Reading an antibody interface with a bacterial UPF0033 protein

The starting design is an antibody Fv modelled against a bacterial UPF0033 domain-containing protein.

Target: MSREIRVDKILDVKGLSCPGPTVLTMKALEGMKKGKVLQVIANDTSTRLAIPSLCMNTGYELLEFREDEGTLYFFIKS

Starting design: VH: QVQLVQSGAEVKKPGASVKVSCKASGYTFTDDEINWVRQAPGQGLEWMGDIDADDGDTQYDKKFQGRVTMTRDTSISTAYMELSRLRSDDTAVYYCARQQGTRFHSKMDIVWGQGTTVTVSS VL: DIQMTQSPSFLSASVGDRVTITCRASQGIARSLAWYQQKPEKAPKRLIYAASNLESGVPSRFSGSGSGTEFTLTISSLQPEDFATYYCQQDFQPGVTFGQGTKLEIK

The two are predicted to dock like this:
């Protein structure tokens, strides 16, 4: 695998609170071709648990999670 | 440097087909998707669809579904858009465009082709 | 499908004016909104991505704001080179869609 994850779509949901980020993440993934990478950018702290749970429950693979100065980044394979 | 170079202008009659090419250079062609966007004279930008350069998977706007076919040839790093059963209101400039993202920059880079004028006249 | 509606479609202004162009999405798109400038005979040029982030090399007189369904592009002091057509564009869901455009002309 490469050192750097290439991103096919970016979804910026900063400023939204539960359930907005999760609902929009699901809608974005459903619209993507299979095997593509969605980067989700959030700042609602509930997403730290909610988005990984979404991935677990739907079967979408969470490739990476990172948090930097209150911003949360999720990389999800569609 | 990343470039998208399109085929030359075309003049067609109603009912014909046109196939526009978009040759990519300066990057690994199969890494990214190619989008097709058209613009009729004096009108706005209209997305037509996209193609995954790696596996050829396509997505079309529903107004073009059934008339548009997007393909690519990875051996020459070239994408194609073919529009059939042409009408006078298909007269437009047709653009290809490439989007690429890397993590941590929160941004998809975009490069446009120069555009291909297709004129459909009786 | 997500429809993007711009207002106004046509705007006449003078050098030095402050102008605001608005864009509305038919459903929530978070911050998945870009602003493009297009001059005659040229491909569009992206000015703003993710609703409010300036592209490298774009003058600071351009700014974007909004999220969800309502977005604005503001030019704080018009310059002669700013007379062009402006488009908003969503990339939230499959099918990139553009607003109908706003033609900004000199008064």
């Amino acid at each position: 695998m490469s050192r750097e994850i290439r991103v096919d779509k970016i979804l910026d949901v900063k400023g939204l609170s539960c359930p907005g980020p999760t609902v929009l993440t699901m809608k974005a993934l459903e619209g993507m071709k299979k095997g593509k990478v969605l980067q989700v950018i959030a700042n609602d702290t509930s997403t730290r648990l909610a988005i990984p749970s979404l991935c677990m429950n739907t079967g979408y693979e969470l490739l990476e999670f990172r948090e930097d100065e209150g911003t949360l980044y999720f990389f999800i394979k569609s | 440097q990343v470039q998208l170079v399109q085929s030359g202008a075309e003049v067609k009659k109603p009912g014909a087909s046109v196939k526009v090419s978009c040759k990519a250079s300066g990057y690994t062609f199969t890494d990214d998707e190619i989008n097709w966007v058209r613009q009729a004279p004096g009108q706005g930008l209209e997305w037509m669809g996209d193609i995954d350069a790696d596996d050829g998977d396509t997505q079309y706007d529903k107004k073009f579904q059934g008339r548009v076919t997007m393909t690519r040839d990875t051996s020459i790093s070239t994408a194609y858009m073919e529009l059939s059963r042409l009408r006078s209101d298909d007269t437009a400039v047709y653009y290809c465009a490439r989007q690429q993202g890397t993590r941590f920059h929160s941004k998809m880079d975009i490069v446009w082709g120069q555009g291909t004028t297709v004129t459909v006249s009786s | 499908d997500i429809q993007m509606t711009q207002s106004p479609s046509f705007l006449s202004a003078s050098v030095g004016d402050r102008v605001t162009i608005t864009c509305r999405a038919s459903q929530g798109i978070a911050r998945s909104l870009a602003w493009y400038q297009q001059k005659p005979e040229k491909a569009p040029k992206r000015l703003i991505y993710a609703a409010s982030n300036l592209e490298s090399g774009v003058p600071s007189r351009f700014s974007g704001s909004g999220s969800g369904t309502e977005f604005t592009l503001t030019i704080s002091s018009l310059q002669p080179e700013d007379f062009a057509t402006y488009y908003c564009q969503q990339d939230f869901q499959p099918g990139v869609t553009f607003g109908q455009g706003t033609k900004l002309e000199i008064k």

Numbering is sequential along each chain, and antibody residues are marked heavy or light. Acidic side chains in CDR-H1 and CDR-H2 face the target's Arg6, Lys33 and Lys36, while CDR-H3 reaches its Val7, Ile10 and Phe75. The light chain meets the target strand at Lys9 to Asp12 and the helix carrying Leu24 and Gly31. All structures and effects on binding here are computed, not measured.

Q: Is heavy D32L with heavy I51T expected to keep, gain or lose binding?

A: It is likely to lose binding. Heavy Asp32 forms a salt bridge with target Arg6, which leucine cannot do, while heavy Ile51 only grazes target Lys33. The variant cannot be placed reliably, so blaming the lost charge is an inference.

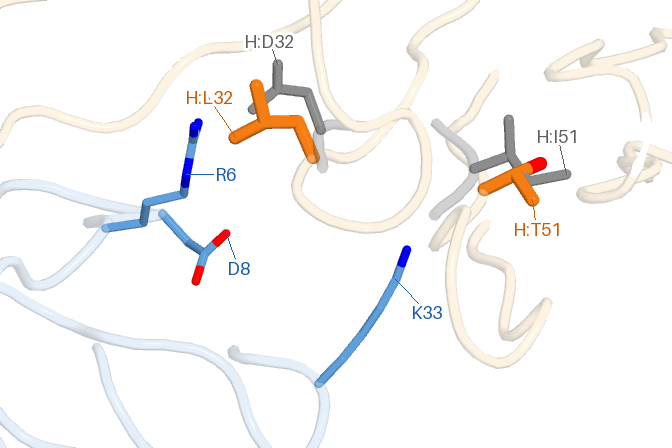
Heavy D32L and I51T near target Arg6, Asp8 and Lys33, with old side chains gray, new ones orange and target residues blue. Each close-up shows one of several predicted models, with close polar atoms joined by dashes; the description keeps to bonds found in a majority of the models.

Q: Could heavy D52K with heavy F104Y weaken the interaction?

A: Yes, it likely weakens it greatly. Heavy Asp52 pairs with target Lys36, and heavy Phe104 rests against target Arg66 and Phe75. The new contacts are uncertain, but lysine would turn attraction into repulsion, and tyrosine adds a hydroxyl to accommodate.

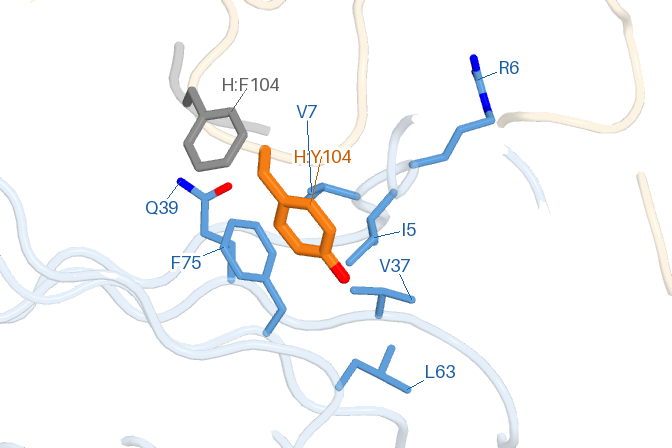
Heavy F104Y, overlaid on the earlier pose, near target Val7, Gln39 and Phe75.

Q: Does heavy T102P with light F92Y do anything to binding?

A: Yes, it is predicted to weaken it. Heavy Thr102 touches target Glu4, and light Phe92 lies against target Leu11, Leu24 and Lys27. No dependable structure emerges; proline may constrain CDR-H3, or the hydroxyl may suit the leucine patch poorly.

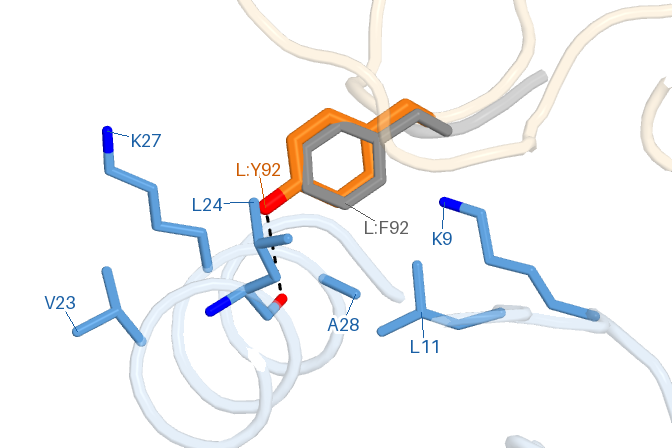
Light F92Y among target Leu11, Leu24 and Lys27.

Q: What would you expect from light A30G with light P94L?

A: Expect much weaker binding. Light Ala30 skims the target around Leu11, and light Pro94 sits against target Gly31. Both mutations allow more backbone freedom and may loosen their loops, though the resulting arrangement is unresolved.

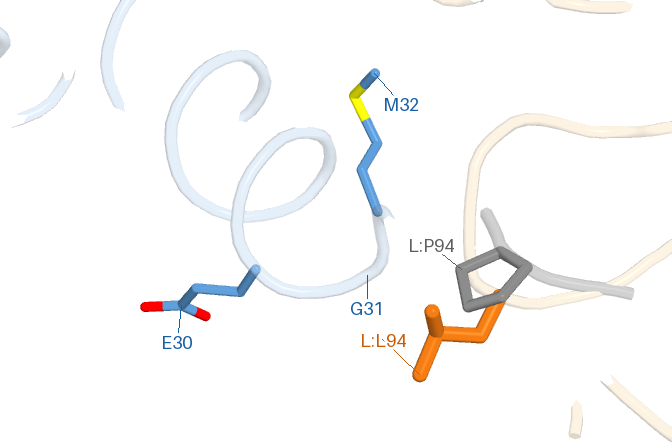
Light P94L, overlaid on the earlier pose, beside target Glu30, Gly31 and Met32.

Q: Does heavy D31N with heavy D52Y outperform the best design so far, still the starting one?

A: No, it is predicted to underperform. Heavy Asp31 lies against target Arg6, and heavy Asp52 bridges to target Lys36. Removing two negative charges beside this basic surface plausibly costs attraction, although no reliable model confirms it.

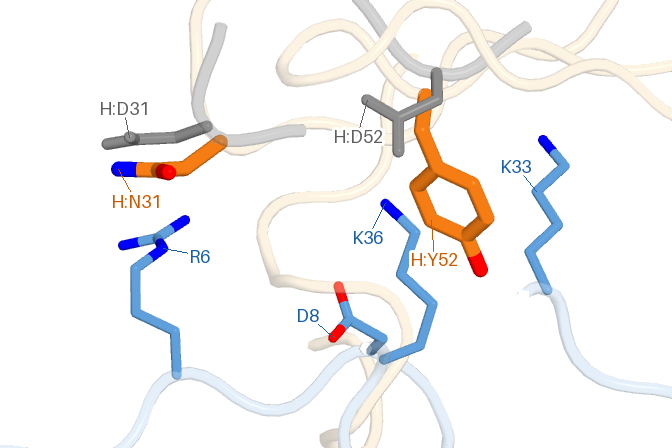
Heavy D31N and D52Y, overlaid on the earlier pose, near target Arg6 and Lys36.

Q: Should heavy D52E with light A30I keep, gain or lose binding?

A: It is likely to lose a great deal. Glutamate keeps the charge facing target Lys36 but reaches farther, and isoleucine adds bulk where alanine just brushes target Leu11 and Leu24. Either could spoil the fit, but the new geometry is uncertain.

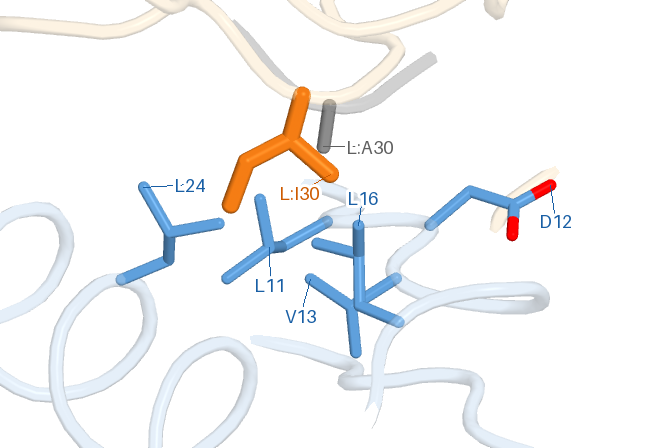
Light A30I, overlaid on the earlier pose, near target Leu11, Val13 and Leu24.

Q: Could heavy I51W with light R31K weaken the interaction?

A: Yes, a large loss is predicted. Heavy Ile51 hardly meets the target, so tryptophan might instead disturb CDR-H2 itself. Light Arg31 forms a salt bridge with target Asp12, which the shorter lysine may reproduce poorly. There is no trustworthy structure to check either idea.

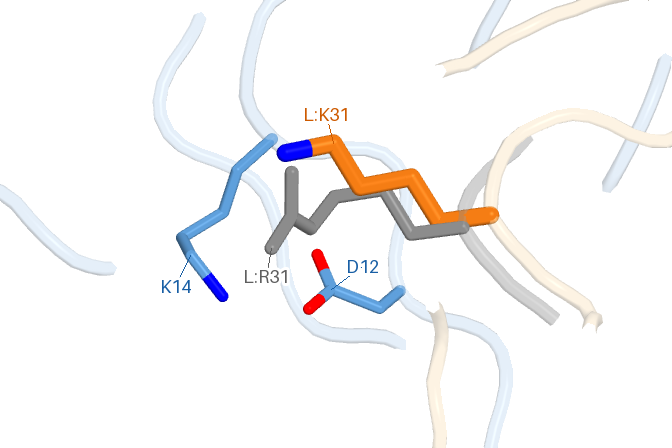
Light R31K, overlaid on the earlier pose, beside target Asp12 and Lys14.

Q: Does heavy I51Q with light A30V affect binding at all?

A: Yes, predicted binding falls sharply. Heavy Ile51 and light Ala30 make only glancing contacts, and the variant's position is unclear, so contacts do not explain this. Both residues may help shape their loops.

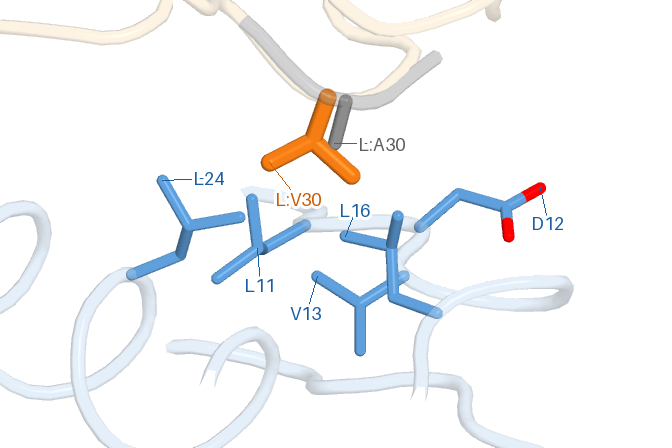
Light A30V, overlaid on the earlier pose, near target Leu11, Asp12 and Leu24.

Q: What would you expect from heavy F104V with light S32F?

A: Expect far weaker binding. Valine offers less surface than heavy Phe104 to target Arg66 and Phe75, while a large ring replaces light Ser32 at the edge of target Ile10 and Leu11. A gap at one site or crowding at the other is plausible, though the fit remains undetermined.

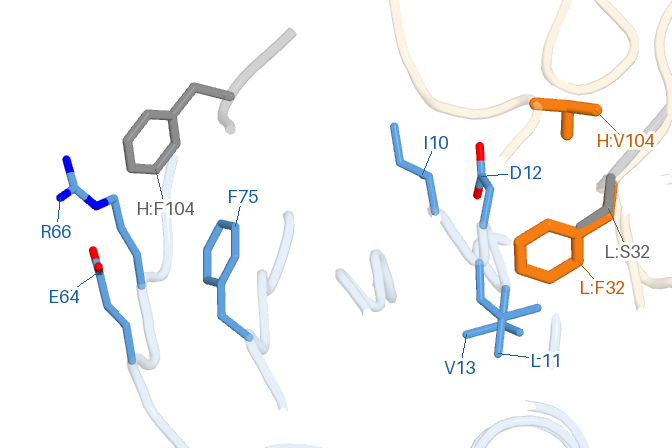
Heavy F104V and light S32F, overlaid on the earlier pose, with target Ile10, Leu11, Arg66 and Phe75.

Q: Does heavy D32I with heavy K107A outperform the best design so far?

A: No, its computed binding is much worse. Isoleucine cannot keep the salt bridge from heavy Asp32 to target Arg6, and alanine trims heavy Lys107, which grazes target Ile10. With no settled structure, the cost could lie with either mutation.

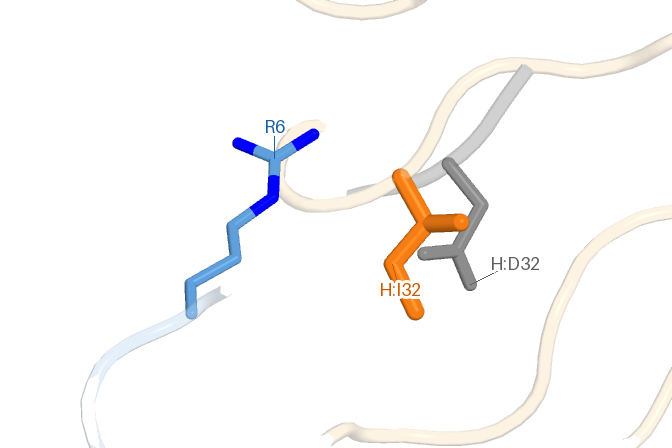
Heavy D32I beside target Arg6.

Q: Is heavy D31N with light Q93G expected to keep, gain or lose binding?

A: It is likely to lose heavily. Asparagine removes a charge beside target Arg6, and glycine removes a side chain that brushes target Lys9 and Lys27. The variant has no clear placement, and these modest contacts hardly explain so large a loss.

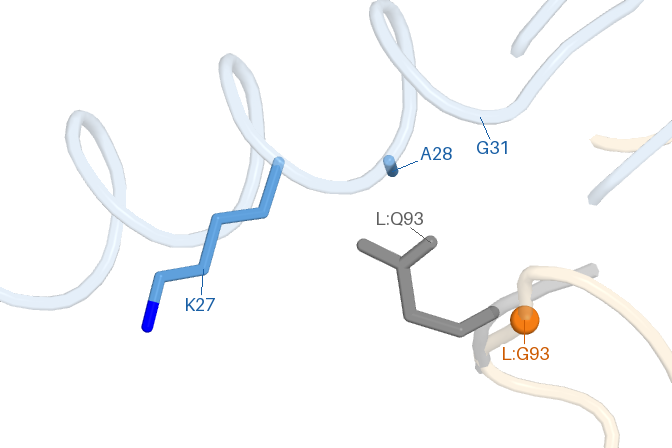
Light Q93G, overlaid on the earlier pose, near target Lys27, Ala28 and Gly31.

Q: Could heavy G101A with heavy S106D weaken the starting design's interaction?

A: Unlikely; it should strengthen it. Heavy Gly101 makes a backbone-to-backbone hydrogen bond with target Val7, whereas alanine packs against that valine. Heavy Ser106 grazes target Ile10 and Ile41, and aspartate only Ile10. Elsewhere, heavy Asp32 loses its salt bridge to target Arg6, and light Arg31 no longer sits close to the like charge of target Lys14. The added nonpolar contact or the eased repulsion may help, though neither mutation is tested alone. Both are carried forward.

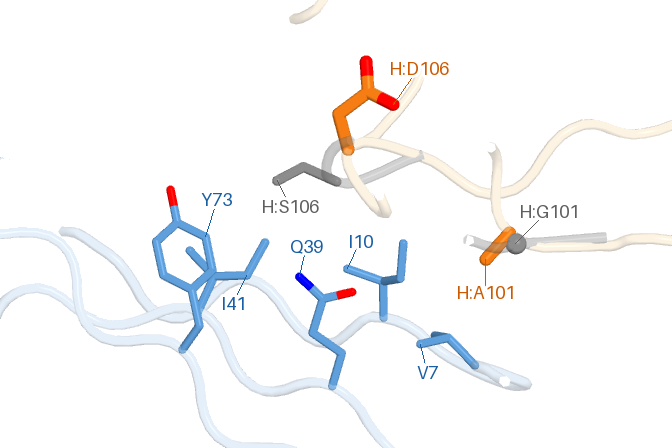
Heavy G101A and S106D with target Val7, Ile10 and Ile41.

Q: Does adding heavy D52E with light R31F do anything to binding?

A: Yes, it is predicted to weaken it greatly. Heavy Glu52 keeps the bridge to target Lys36 and adds one to Lys33, but heavy Asp57 loses its hold on that same Lys33. Light Phe31 trades the salt bridge with target Asp12 for contact with Leu16. CDR-H3 also gains contacts with target Arg3 and Glu4, yet the lost polar interactions seem to matter more. This pair is dropped.

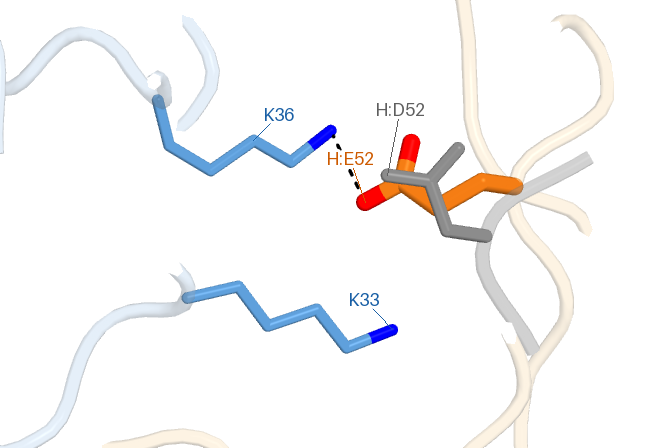
Heavy D52E with target Lys33 and Lys36.

Q: What would you expect from heavy D31H with light Q93G?

A: Expect much stronger binding. In the best design so far, heavy Asp31 hydrogen-bonds through its backbone to target Arg6; histidine instead packs against that arginine. Light residue 93 just brushes target Lys9 before and after. Heavy Asp55 gains a salt bridge to target Lys36, although heavy Asp52 now lies near the like charge of target Asp8.

Light Q93G also appears in a losing step with heavy D31N, which hints that the histidine ring suits arginine's flat face. The backgrounds differ, however, so the credit stays with the pair, and both are kept.

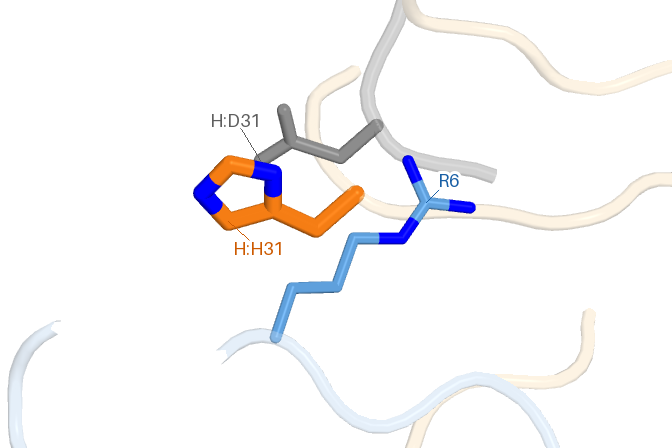
Heavy D31H beside target Arg6.

Q: Does heavy A101M with light P94D outperform the best design so far?

A: No, it is predicted to underperform, and neither mutation is kept. The two positions still touch target Val7 and Gly31, respectively, and light Gly93 gains a backbone hydrogen bond to target Lys9. However, heavy His105 loses both its hydrogen bond to the backbone of target Ile5 and its packing with Phe75. Methionine may displace CDR-H3, or CDR-L3 may miss proline's rigidity.

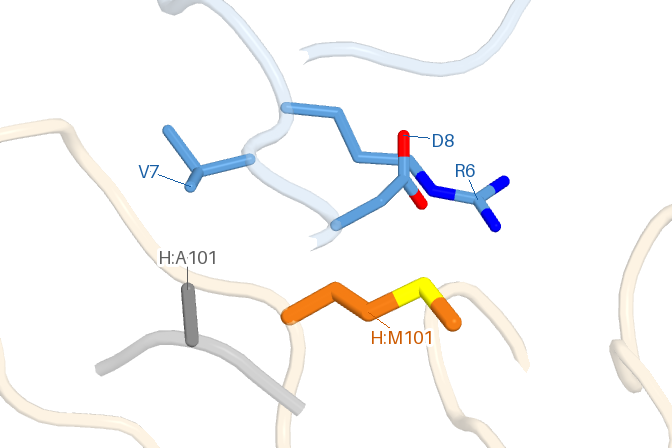
Heavy A101M near target Arg6, Val7 and Asp8.

The best design overall carries heavy D31H, G101A and S106D with light Q93G. It is predicted to bind far better than the start, with a confidently modelled interface.

Final design: VH: QVQLVQSGAEVKKPGASVKVSCKASGYTFTHDEINWVRQAPGQGLEWMGDIDADDGDTQYDKKFQGRVTMTRDTSISTAYMELSRLRSDDTAVYYCARQQATRFHDKMDIVWGQGTTVTVSS VL: DIQMTQSPSFLSASVGDRVTITCRASQGIARSLAWYQQKPEKAPKRLIYAASNLESGVPSRFSGSGSGTEFTLTISSLQPEDFATYYCQQDFGPGVTFGQGTKLEIK

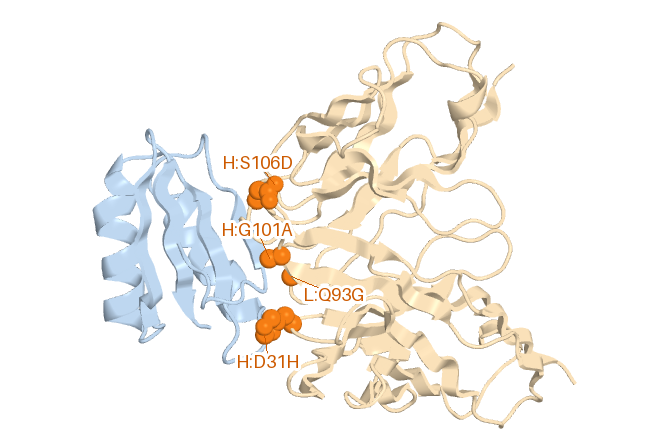
The whole final complex, with the target pale blue, the antibody pale orange and side chains that differ from the start as orange spheres.

The predictions favor an acidic heavy-chain surface against this target's basic loops. Heavy Glu33 and Asp50 pair with target Lys33, heavy Asp52 and Asp55 with Lys36, and heavy Asp52 and Asp54 with Arg6, which also meets the ring of heavy His31. In CDR-H3, they favor a small alanine at heavy 101 against target Val7, with heavy His105 on Val7 and Phe75 and heavy Met108 on Asp8 and Ile10. The light chain supplies Arg31 for target Asp12, Phe92 for the patch around target Leu11 and Leu24, Pro94 for target Gly31, and backbone hydrogen bonds to target Lys9.

Because the mutations come in pairs, the warnings are tentative. The predictions discourage replacing heavy Asp52, even with glutamate, putting hydrophobic residues at heavy 32, and changing heavy Ile51, heavy Phe104 or light Ala30, Arg31, Phe92 and Pro94. Overall, they favor matched charges of suitable reach and snug packing over added bulk alone.